Biochemist: Let's start with the surface the binder covers. The target is an HTH iclR-type domain-containing protein from Actinomycetes, and the binder is a nanobody, numbered sequentially along the chain.
Target sequence: MSEIFPDKFTPIERTIVGEAAALLALLGSHSMSVGQLYTEHRQTEASSTYDSFAAALTLLYGAGVLDYRDQIVRVT
Starting nanobody: DVQLQASGGGSVQAGGSLRLSCVASQNILDLWIMGWYRQVPGSQRERVALIIGEYTNYAGSVEGRFTISRDNAKNSIYLQMNNLKPEDSAVYYCRAFGGTDYWGQGTQVTVSS

Backbone model:
Amino acid sequence: MSEIFPDKFTPIERTIVGEAAALLALLGSHSMSVGQLYTEHRQTEASSTYDSFAAALTLLYGAGVLDYRDQIVRVT
Amino acid sequence: DVQLQASGGGSVQAGGSLRLSCVASQNILDLWIMGWYRQVPGSQRERVALIIGEYTNYAGSVEGRFTISRDNAKNSIYLQMNNLKPEDSAVYYCRAFGGTDYWGQGTQVTVSS
Repeated sequence: MSEIFPDKFTPIERTIVGEAAALLALLGSHSMSVGQLYTEHRQTEASSTYDSFAAALTLLYGAGVLDYRDQIVRVT
Repeated sequence: DVQLQASGGGSVQAGGSLRLSCVASQNILDLWIMGWYRQVPGSQRERVALIIGEYTNYAGSVEGRFTISRDNAKNSIYLQMNNLKPEDSAVYYCRAFGGTDYWGQGTQVTVSS
């Protein structure tokens, strides 16, 4: 399993960046549970696994672009 | 190590336009989250715009007036700022996030009424 957050110079995998962009586009100005977000994401990205989804979500959270409260996510 | 250099700030009257540029020292723009943030003294930095892949996102206060763009051939991102308001006055910073944060030195934007 590839590291999602490498130390300094390891690039983020291109597929994780693409998945993160898709999640932000899906969220837009909405709020939804993590489970709902994954379910809706798979309706257009059926090959997405929970592992790749979680990696993309973690990237966005680490970047400070998501708020997470009571299992609800939204773009900050 | 990634270095970001922001430029293009200046003074402008309300209603005017400015274009900010940020040049990265490495070829990272399509692999990282890139963005513009701004800060007035005594406040926290706030997100103005971000770009990841083909997705862009804007703060509500600037939507419709500001546009973030990317030119991978020049290792640059830009912020086109139209219809500027005095409330837009701040130091603007570019950011690159690829697991670690990198910030430019900032460029001052001053909008007079």
What does the nanobody meet there?

Structural biologist: Mostly a greasy helical surface. Target residues V17, A20, A21, L24 and A25 form one stretch, and L59, L60, G62 and A63 another. V65 sits in a loop, V75 in a strand and T76 in a loop near the chain's end. R14 adds a positive charge. In the starting design, binder D30 forms a salt bridge with R14, and binder L31 lies against it. Binder L50 meets V65, I52 meets V17 and A21, Y55 covers A21, L24 and A25, and F97 covers L59, G62 and A63. Binder R95 hydrogen-bonds to the backbone of A63, and R47 bonds to T76. All of this, structures and binding effects alike, comes from model predictions, and experiments might show something different.

Biochemist: The first round makes the substitution I33T in CDR1. What does I33 do beforehand?

Structural biologist: It makes light contact with target L59, L60 and A63. T33 is predicted to bind worse, so the starting design stays the best so far. The model gives no trustworthy placement for T33, so its new contacts are unknown. A likely reason is that threonine is more polar than isoleucine, which suits a greasy patch less well.

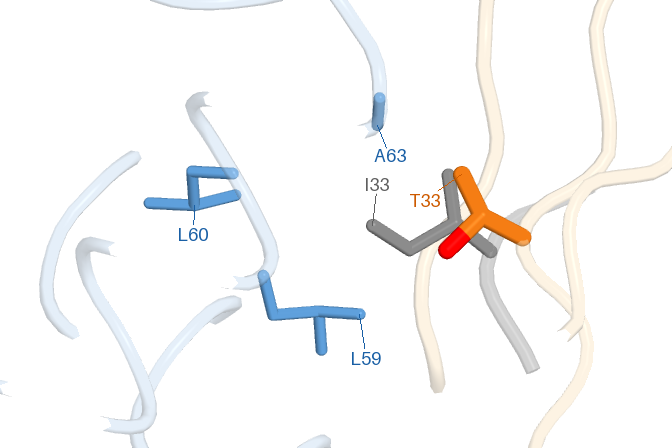
I33T in close-up, with the old side chain in gray, the new one in orange and target residues L59, L60 and A63 in blue. These views use one predicted model apiece and draw its polar contacts as dashes; the text follows the consensus of the predictions, so the two can differ.

Biochemist: The next round pairs D30T in CDR1 with I52W in CDR2. What is being replaced?

Structural biologist: D30 holds the salt bridge with target R14, and I52 rests against V17 and A21. The pair is computed to be unfavorable and is not kept. Neither new side chain is placed reliably. Threonine has no charge to offer R14, and tryptophan is much bulkier than isoleucine, but this round can't say which change matters.

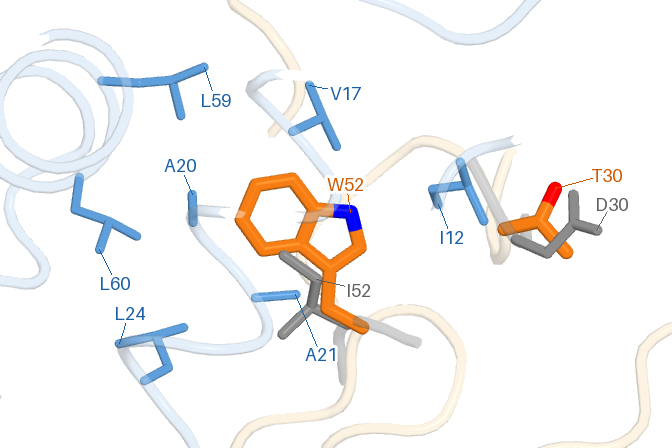
I52W and D30T in close-up, with target residues I12, V17, A20, A21, L24, L59 and L60.

Biochemist: Now Y55M in CDR2 comes together with G98Y in CDR3.

Structural biologist: Y55 covers target A21, L24 and A25 and hydrogen-bonds to the backbone of L24. G98 has no steady contact. The double variant scores level with the best design so far, which therefore stays in place. M55 keeps A21 and A25, while Y98 reaches P6 and F9. The binder also shifts, losing the D30 salt bridge with R14 and gaining contact between binder L31 and target V17. Gains and losses may roughly cancel, though the two substitutions can't be separated.

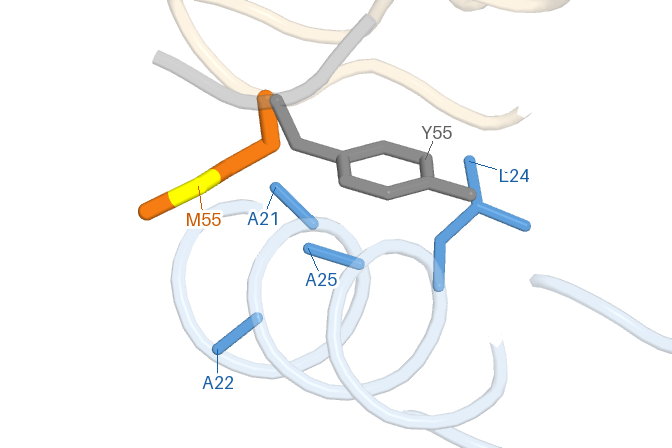
Y55M in close-up, with target residues A21, A22, L24 and A25.

Biochemist: Next is R95I in CDR3.

Structural biologist: R95 lies against target A63 and hydrogen-bonds to its backbone. I95 makes a poorer predicted binder, and R95 stays. No dependable pose shows where the isoleucine goes. Still, its side chain can't hydrogen-bond, so losing that link to A63 is a plausible cause.

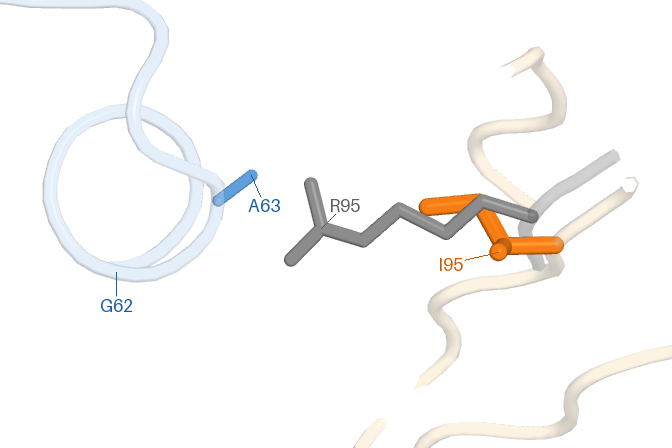
R95I in close-up, with target residues G62 and A63.

Biochemist: This round changes two CDR3 positions, F97S and G99R.

Structural biologist: F97 spreads over target L59, G62 and A63, while G99 has no lasting contact. Together the substitutions are expected to make a weaker binder, and neither is carried forward. The model can't settle either new residue. Serine is small and polar, so it probably can't replace the greasy cover phenylalanine gives, but R99 may contribute too.

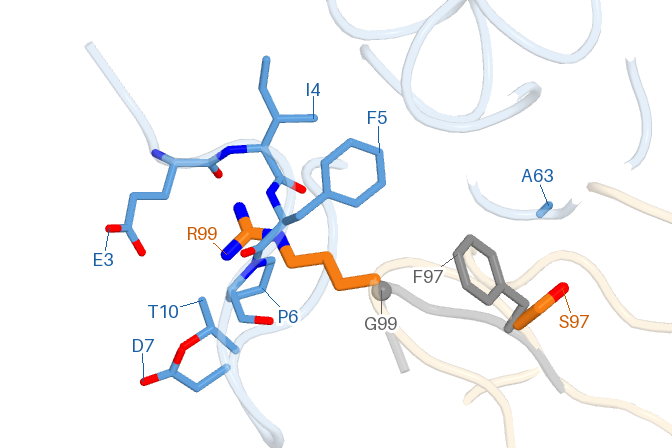
F97S and G99R in close-up, the variant laid onto the earlier design's pose, with target residues E3, I4, F5, P6, D7, T10 and A63.

Biochemist: I52W now appears on its own, with D30 left intact.

Structural biologist: I52 still sits on target V17 and A21. The single substitution scores below the best design so far, so I52 remains. Once more the tryptophan has no reliable placement. With D30 unchanged, the penalty here belongs to W52 itself, and its bulk is the likeliest problem. That doesn't tell us whether D30T was harmless in the earlier pair.

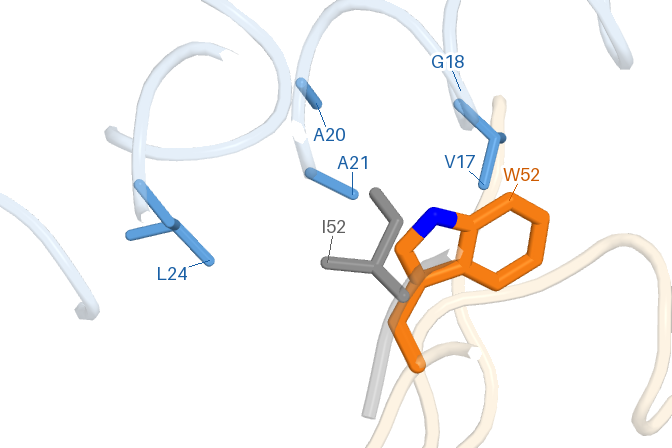
I52W in close-up, with target residues V17, G18, A20, A21 and L24.

Biochemist: The same position then gets valine, I52V.

Structural biologist: The starting point is the same, I52 against target V17 and A21. V52 is a better predicted binder, and it is carried forward. It rests on A21 and L24 instead. Valine is greasy like isoleucine but slightly smaller, which may suit this helical surface. That also fits the poor showing of tryptophan.

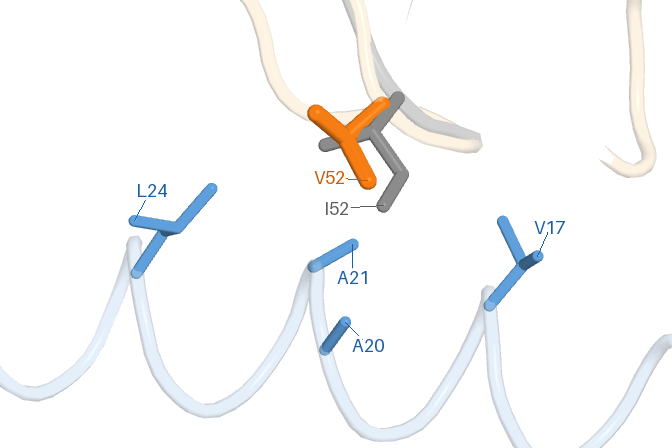
I52V in close-up, with target residues V17, A20, A21 and L24.

Biochemist: With V52 in place, the next substitution is L29S in CDR1.

Structural biologist: L29 has no steady contact with the target. S29 is nonetheless predicted to bind worse, and L29 stays. The serine doesn't touch the target either, but the pose moves: binder Y55 loses L24, F97 loses L59, and R47 trades its bond to T76 for contact with V75. N57 gains a hydrogen bond to the backbone of G28. The lost greasy contacts may explain the drop, but why a residue this remote moves the pose isn't clear.

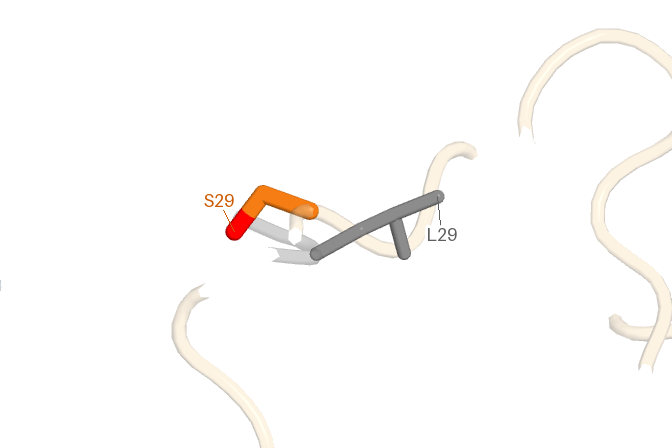
L29S in close-up; no target residue is close enough to be drawn.

Biochemist: Next, G53L in CDR2 adds a side chain where there was none.

Structural biologist: G53 only grazes target V17. The substitution makes no real difference to predicted binding, so G53 is kept. L53 does settle against V17, and binder L31 picks up F9 and V17. In the shifted pose, however, I33 lets go of L59 and V52 of L24. The extra greasy contact is probably offset by those losses.

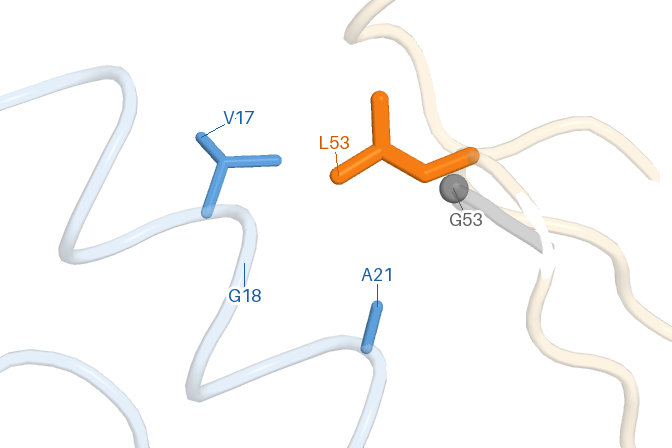
G53L in close-up, with target residues V17, G18 and A21.

Biochemist: Another CDR3 pair follows, R95P with G99Q.

Structural biologist: R95 hydrogen-bonds to the backbone of target A63, and G99 brushes P6. The double variant scores far below the best design so far and is dropped. Neither P95 nor Q99 has a steady contact. Binder Y37 now bonds to the backbone of A63 and V52 reaches A20, but F97 loses L59 and G62. Proline can't replace arginine's hydrogen bond, which agrees with the R95I result, though Q99 may share the blame.

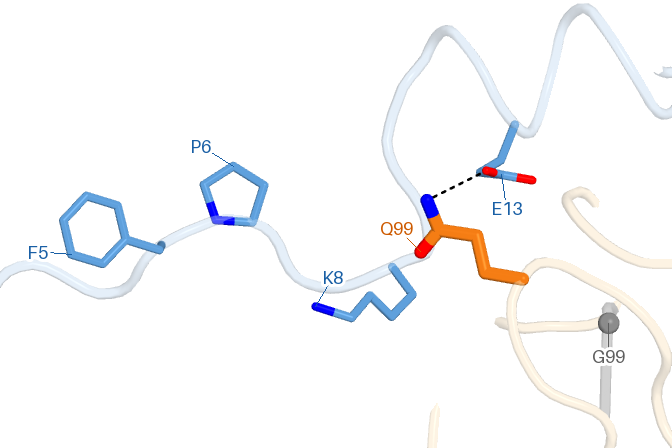
G99Q in close-up, with target residues F5, P6, K8 and E13.

Biochemist: W32Y, in CDR1, swaps one aromatic residue for another.

Structural biologist: W32 has only a faint contact with target V17. Y32 is computed to be unfavorable, leaving W32 in place. The tyrosine grazes V17 much as before, but the pose shifts and V52 loses its contact with L24. That loss may play a part. The direct contacts at position 32 don't explain the result.

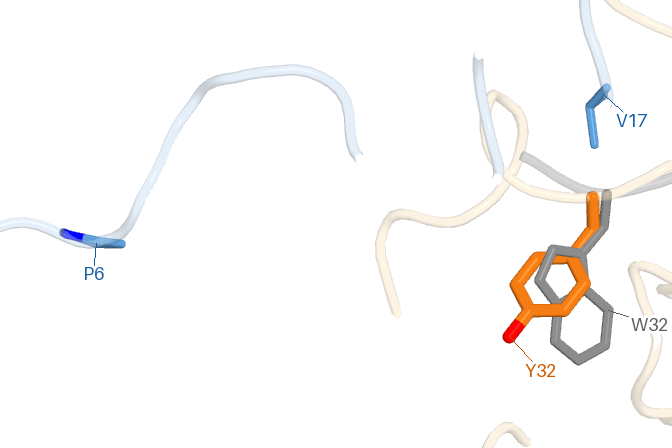
W32Y in close-up, with target residues P6 and V17.

Biochemist: The next round changes two CDR2 residues, E54D and T56I.

Structural biologist: Neither E54 nor T56 has a steady contact with the target. The pair is expected to be a stronger binder, and both substitutions are carried forward alongside V52. D54 comes just within reach of A21, while I56 still touches nothing on the target. These contacts are too thin to explain the gain, and credit can't be divided between the two.

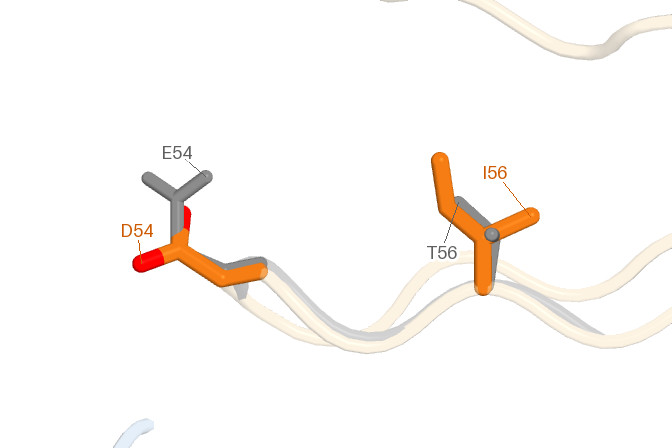
E54D and T56I in close-up; no target residue is close enough to be drawn.

Biochemist: Staying in CDR2, N57R comes next.

Structural biologist: N57 makes no steady contact. R57 scores above the best design so far in the predictions, so it joins V52, D54 and I56. It now lies against target V75. Arginine is longer than asparagine, and that reach plausibly adds contact at the edge of the interface.

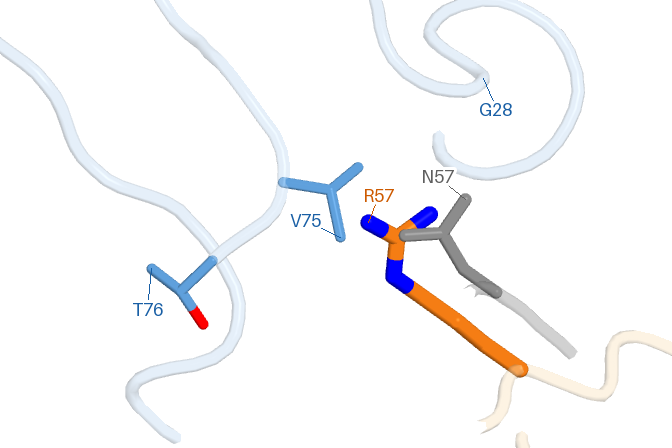
N57R in close-up, with target residues G28, V75 and T76.

Biochemist: L50W in CDR2 is then combined with F97N in CDR3.

Structural biologist: L50 rests on target V65, and F97 covers L59, G62 and A63. This pair is a much poorer predicted binder, and both original residues stay. W50 actually touches more, reaching L24, V65 and V75, whereas N97 keeps only A63. Losing phenylalanine's greasy surface is a reasonable suspect, in line with the F97S pair, but W50 can't be cleared.

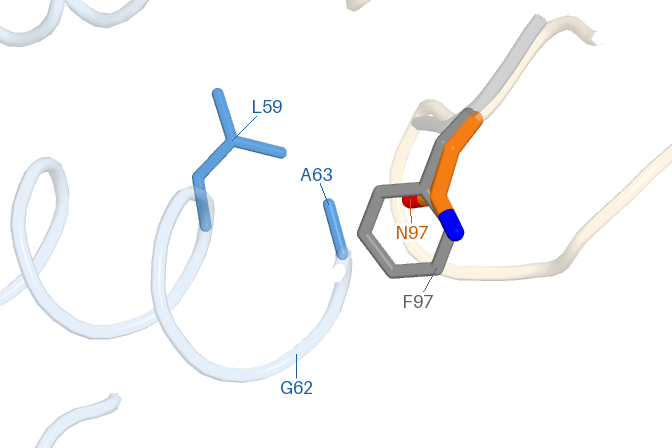
F97N in close-up, with target residues L59, G62 and A63.

Biochemist: Position 33 returns with an aromatic residue, I33Y.

Structural biologist: I33 now packs firmly against target L59, L60 and A63. Y33 is predicted to bind worse, and I33 is retained. The tyrosine turns up against V65 instead, and binder W32 takes over contact with L59 and L60. Meanwhile D30 and L31 lose R14, and L50 loses V65. Tyrosine is larger and carries a polar hydroxyl, so it may fit poorly where isoleucine sits.

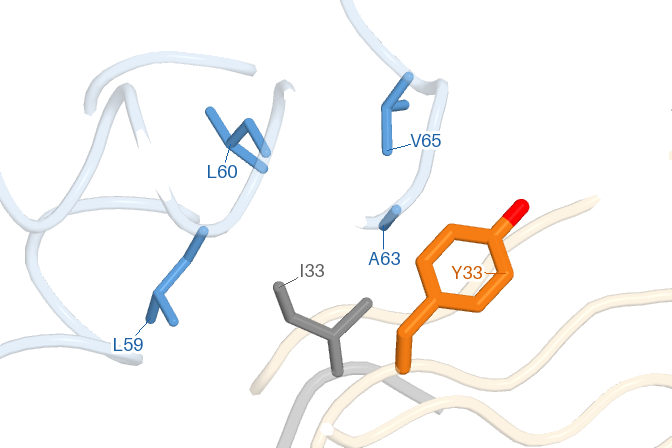
I33Y in close-up, with target residues L59, L60, A63 and V65.

Biochemist: This round joins L50V in CDR2 to G98R in CDR3.

Structural biologist: L50 sits on target V65, and G98 just grazes L59. Predicted binding is essentially unchanged, so neither substitution is adopted. V50 has a weaker hold on V65, and R98 only skims I16, V17 and L59. V52 gains A20 and R57 gains a hydrogen bond to the backbone of T76, while the D30 salt bridge with R14 disappears. Those changes may balance out.

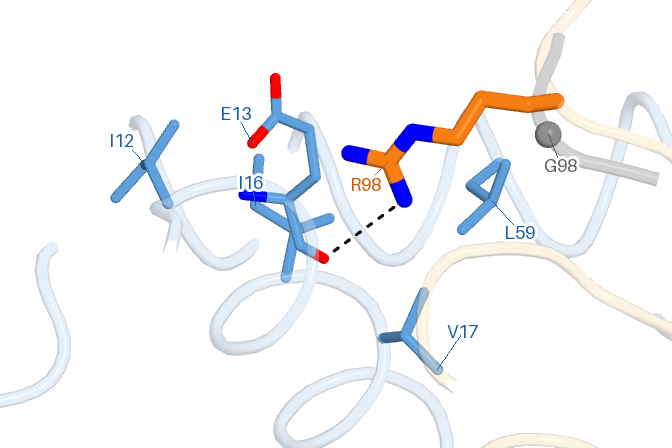
G98R in close-up, with target residues I12, E13, I16, V17 and L59.

Biochemist: And G98H with G99Y, both in CDR3?

Structural biologist: Both glycines barely reach target L59. The pair comes out even with the best design so far, so the glycines stay. H98 changes little, but Y99 packs on T58 and L59 and hydrogen-bonds to the backbone of A55. Against that, binder D30 and L31 both lose R14. The new aromatic contacts may simply pay for the lost ones.

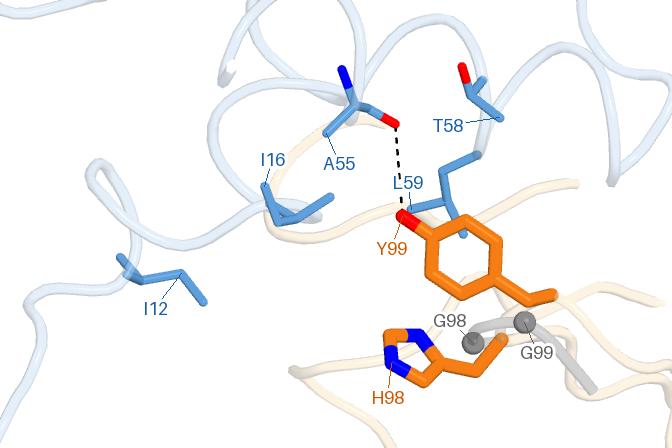
G99Y and G98H in close-up, with target residues I12, I16, A55, T58 and L59.

Biochemist: So which design finishes as the best?

Structural biologist: The one carrying I52V, E54D, T56I and N57R. It is predicted to bind far better than the start, with moderate confidence in its modelled interface.
Final design: DVQLQASGGGSVQAGGSLRLSCVASQNILDLWIMGWYRQVPGSQRERVALIVGDYIRYAGSVEGRFTISRDNAKNSIYLQMNNLKPEDSAVYYCRAFGGTDYWGQGTQVTVSS

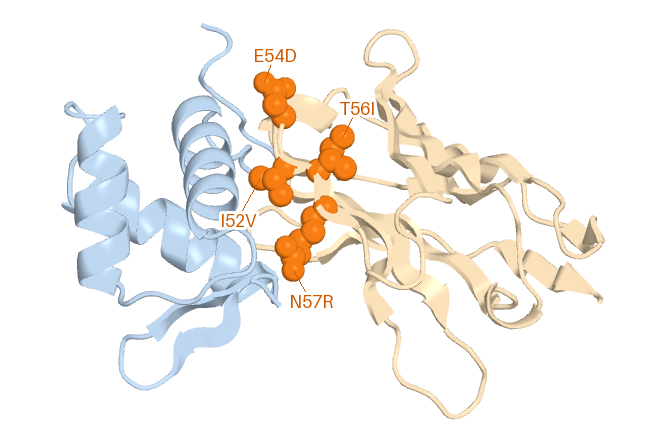
The whole final complex, with the target in pale blue, the binder in pale orange and the side chains that differ from the start as orange spheres.

Biochemist: What does this target want from a binder, then?

Structural biologist: The predictions favor greasy side chains of the right size over the helices. At position 33, isoleucine against L59, L60 and A63 beats both threonine and tyrosine. At 52, valine on A21 and L24 beats isoleucine, and tryptophan is best avoided. Position 97 seems to want a large greasy residue such as phenylalanine; serine and asparagine both did poorly, though always with a partner substitution.

Biochemist: And the polar positions?

Structural biologist: Arginine is favored at 95, where it bonds to the backbone of A63; isoleucine is worse alone, and proline fails in a pair. Arginine at 57 helps by reaching V75. R47 bonds to T76 but was never varied. D30 suits R14 by charge, yet some variants lose that salt bridge without a predicted penalty, so it may not be essential.

Biochemist: Where is there more freedom?

Structural biologist: Position 50 appears to accept leucine or valine against V65, and 55 tyrosine or methionine over A21 and A25, though both swaps were tested only in pairs. Filling the glycines at 53 or 98 brings no clear gain, and 99 is uncertain. It is also wise to keep L29 and W32: they touch little, yet changing either is predicted to hurt. What to avoid, above all, is polar or oversized residues on the greasy helices, and trusting a new contact without checking what the rest of the interface gives up.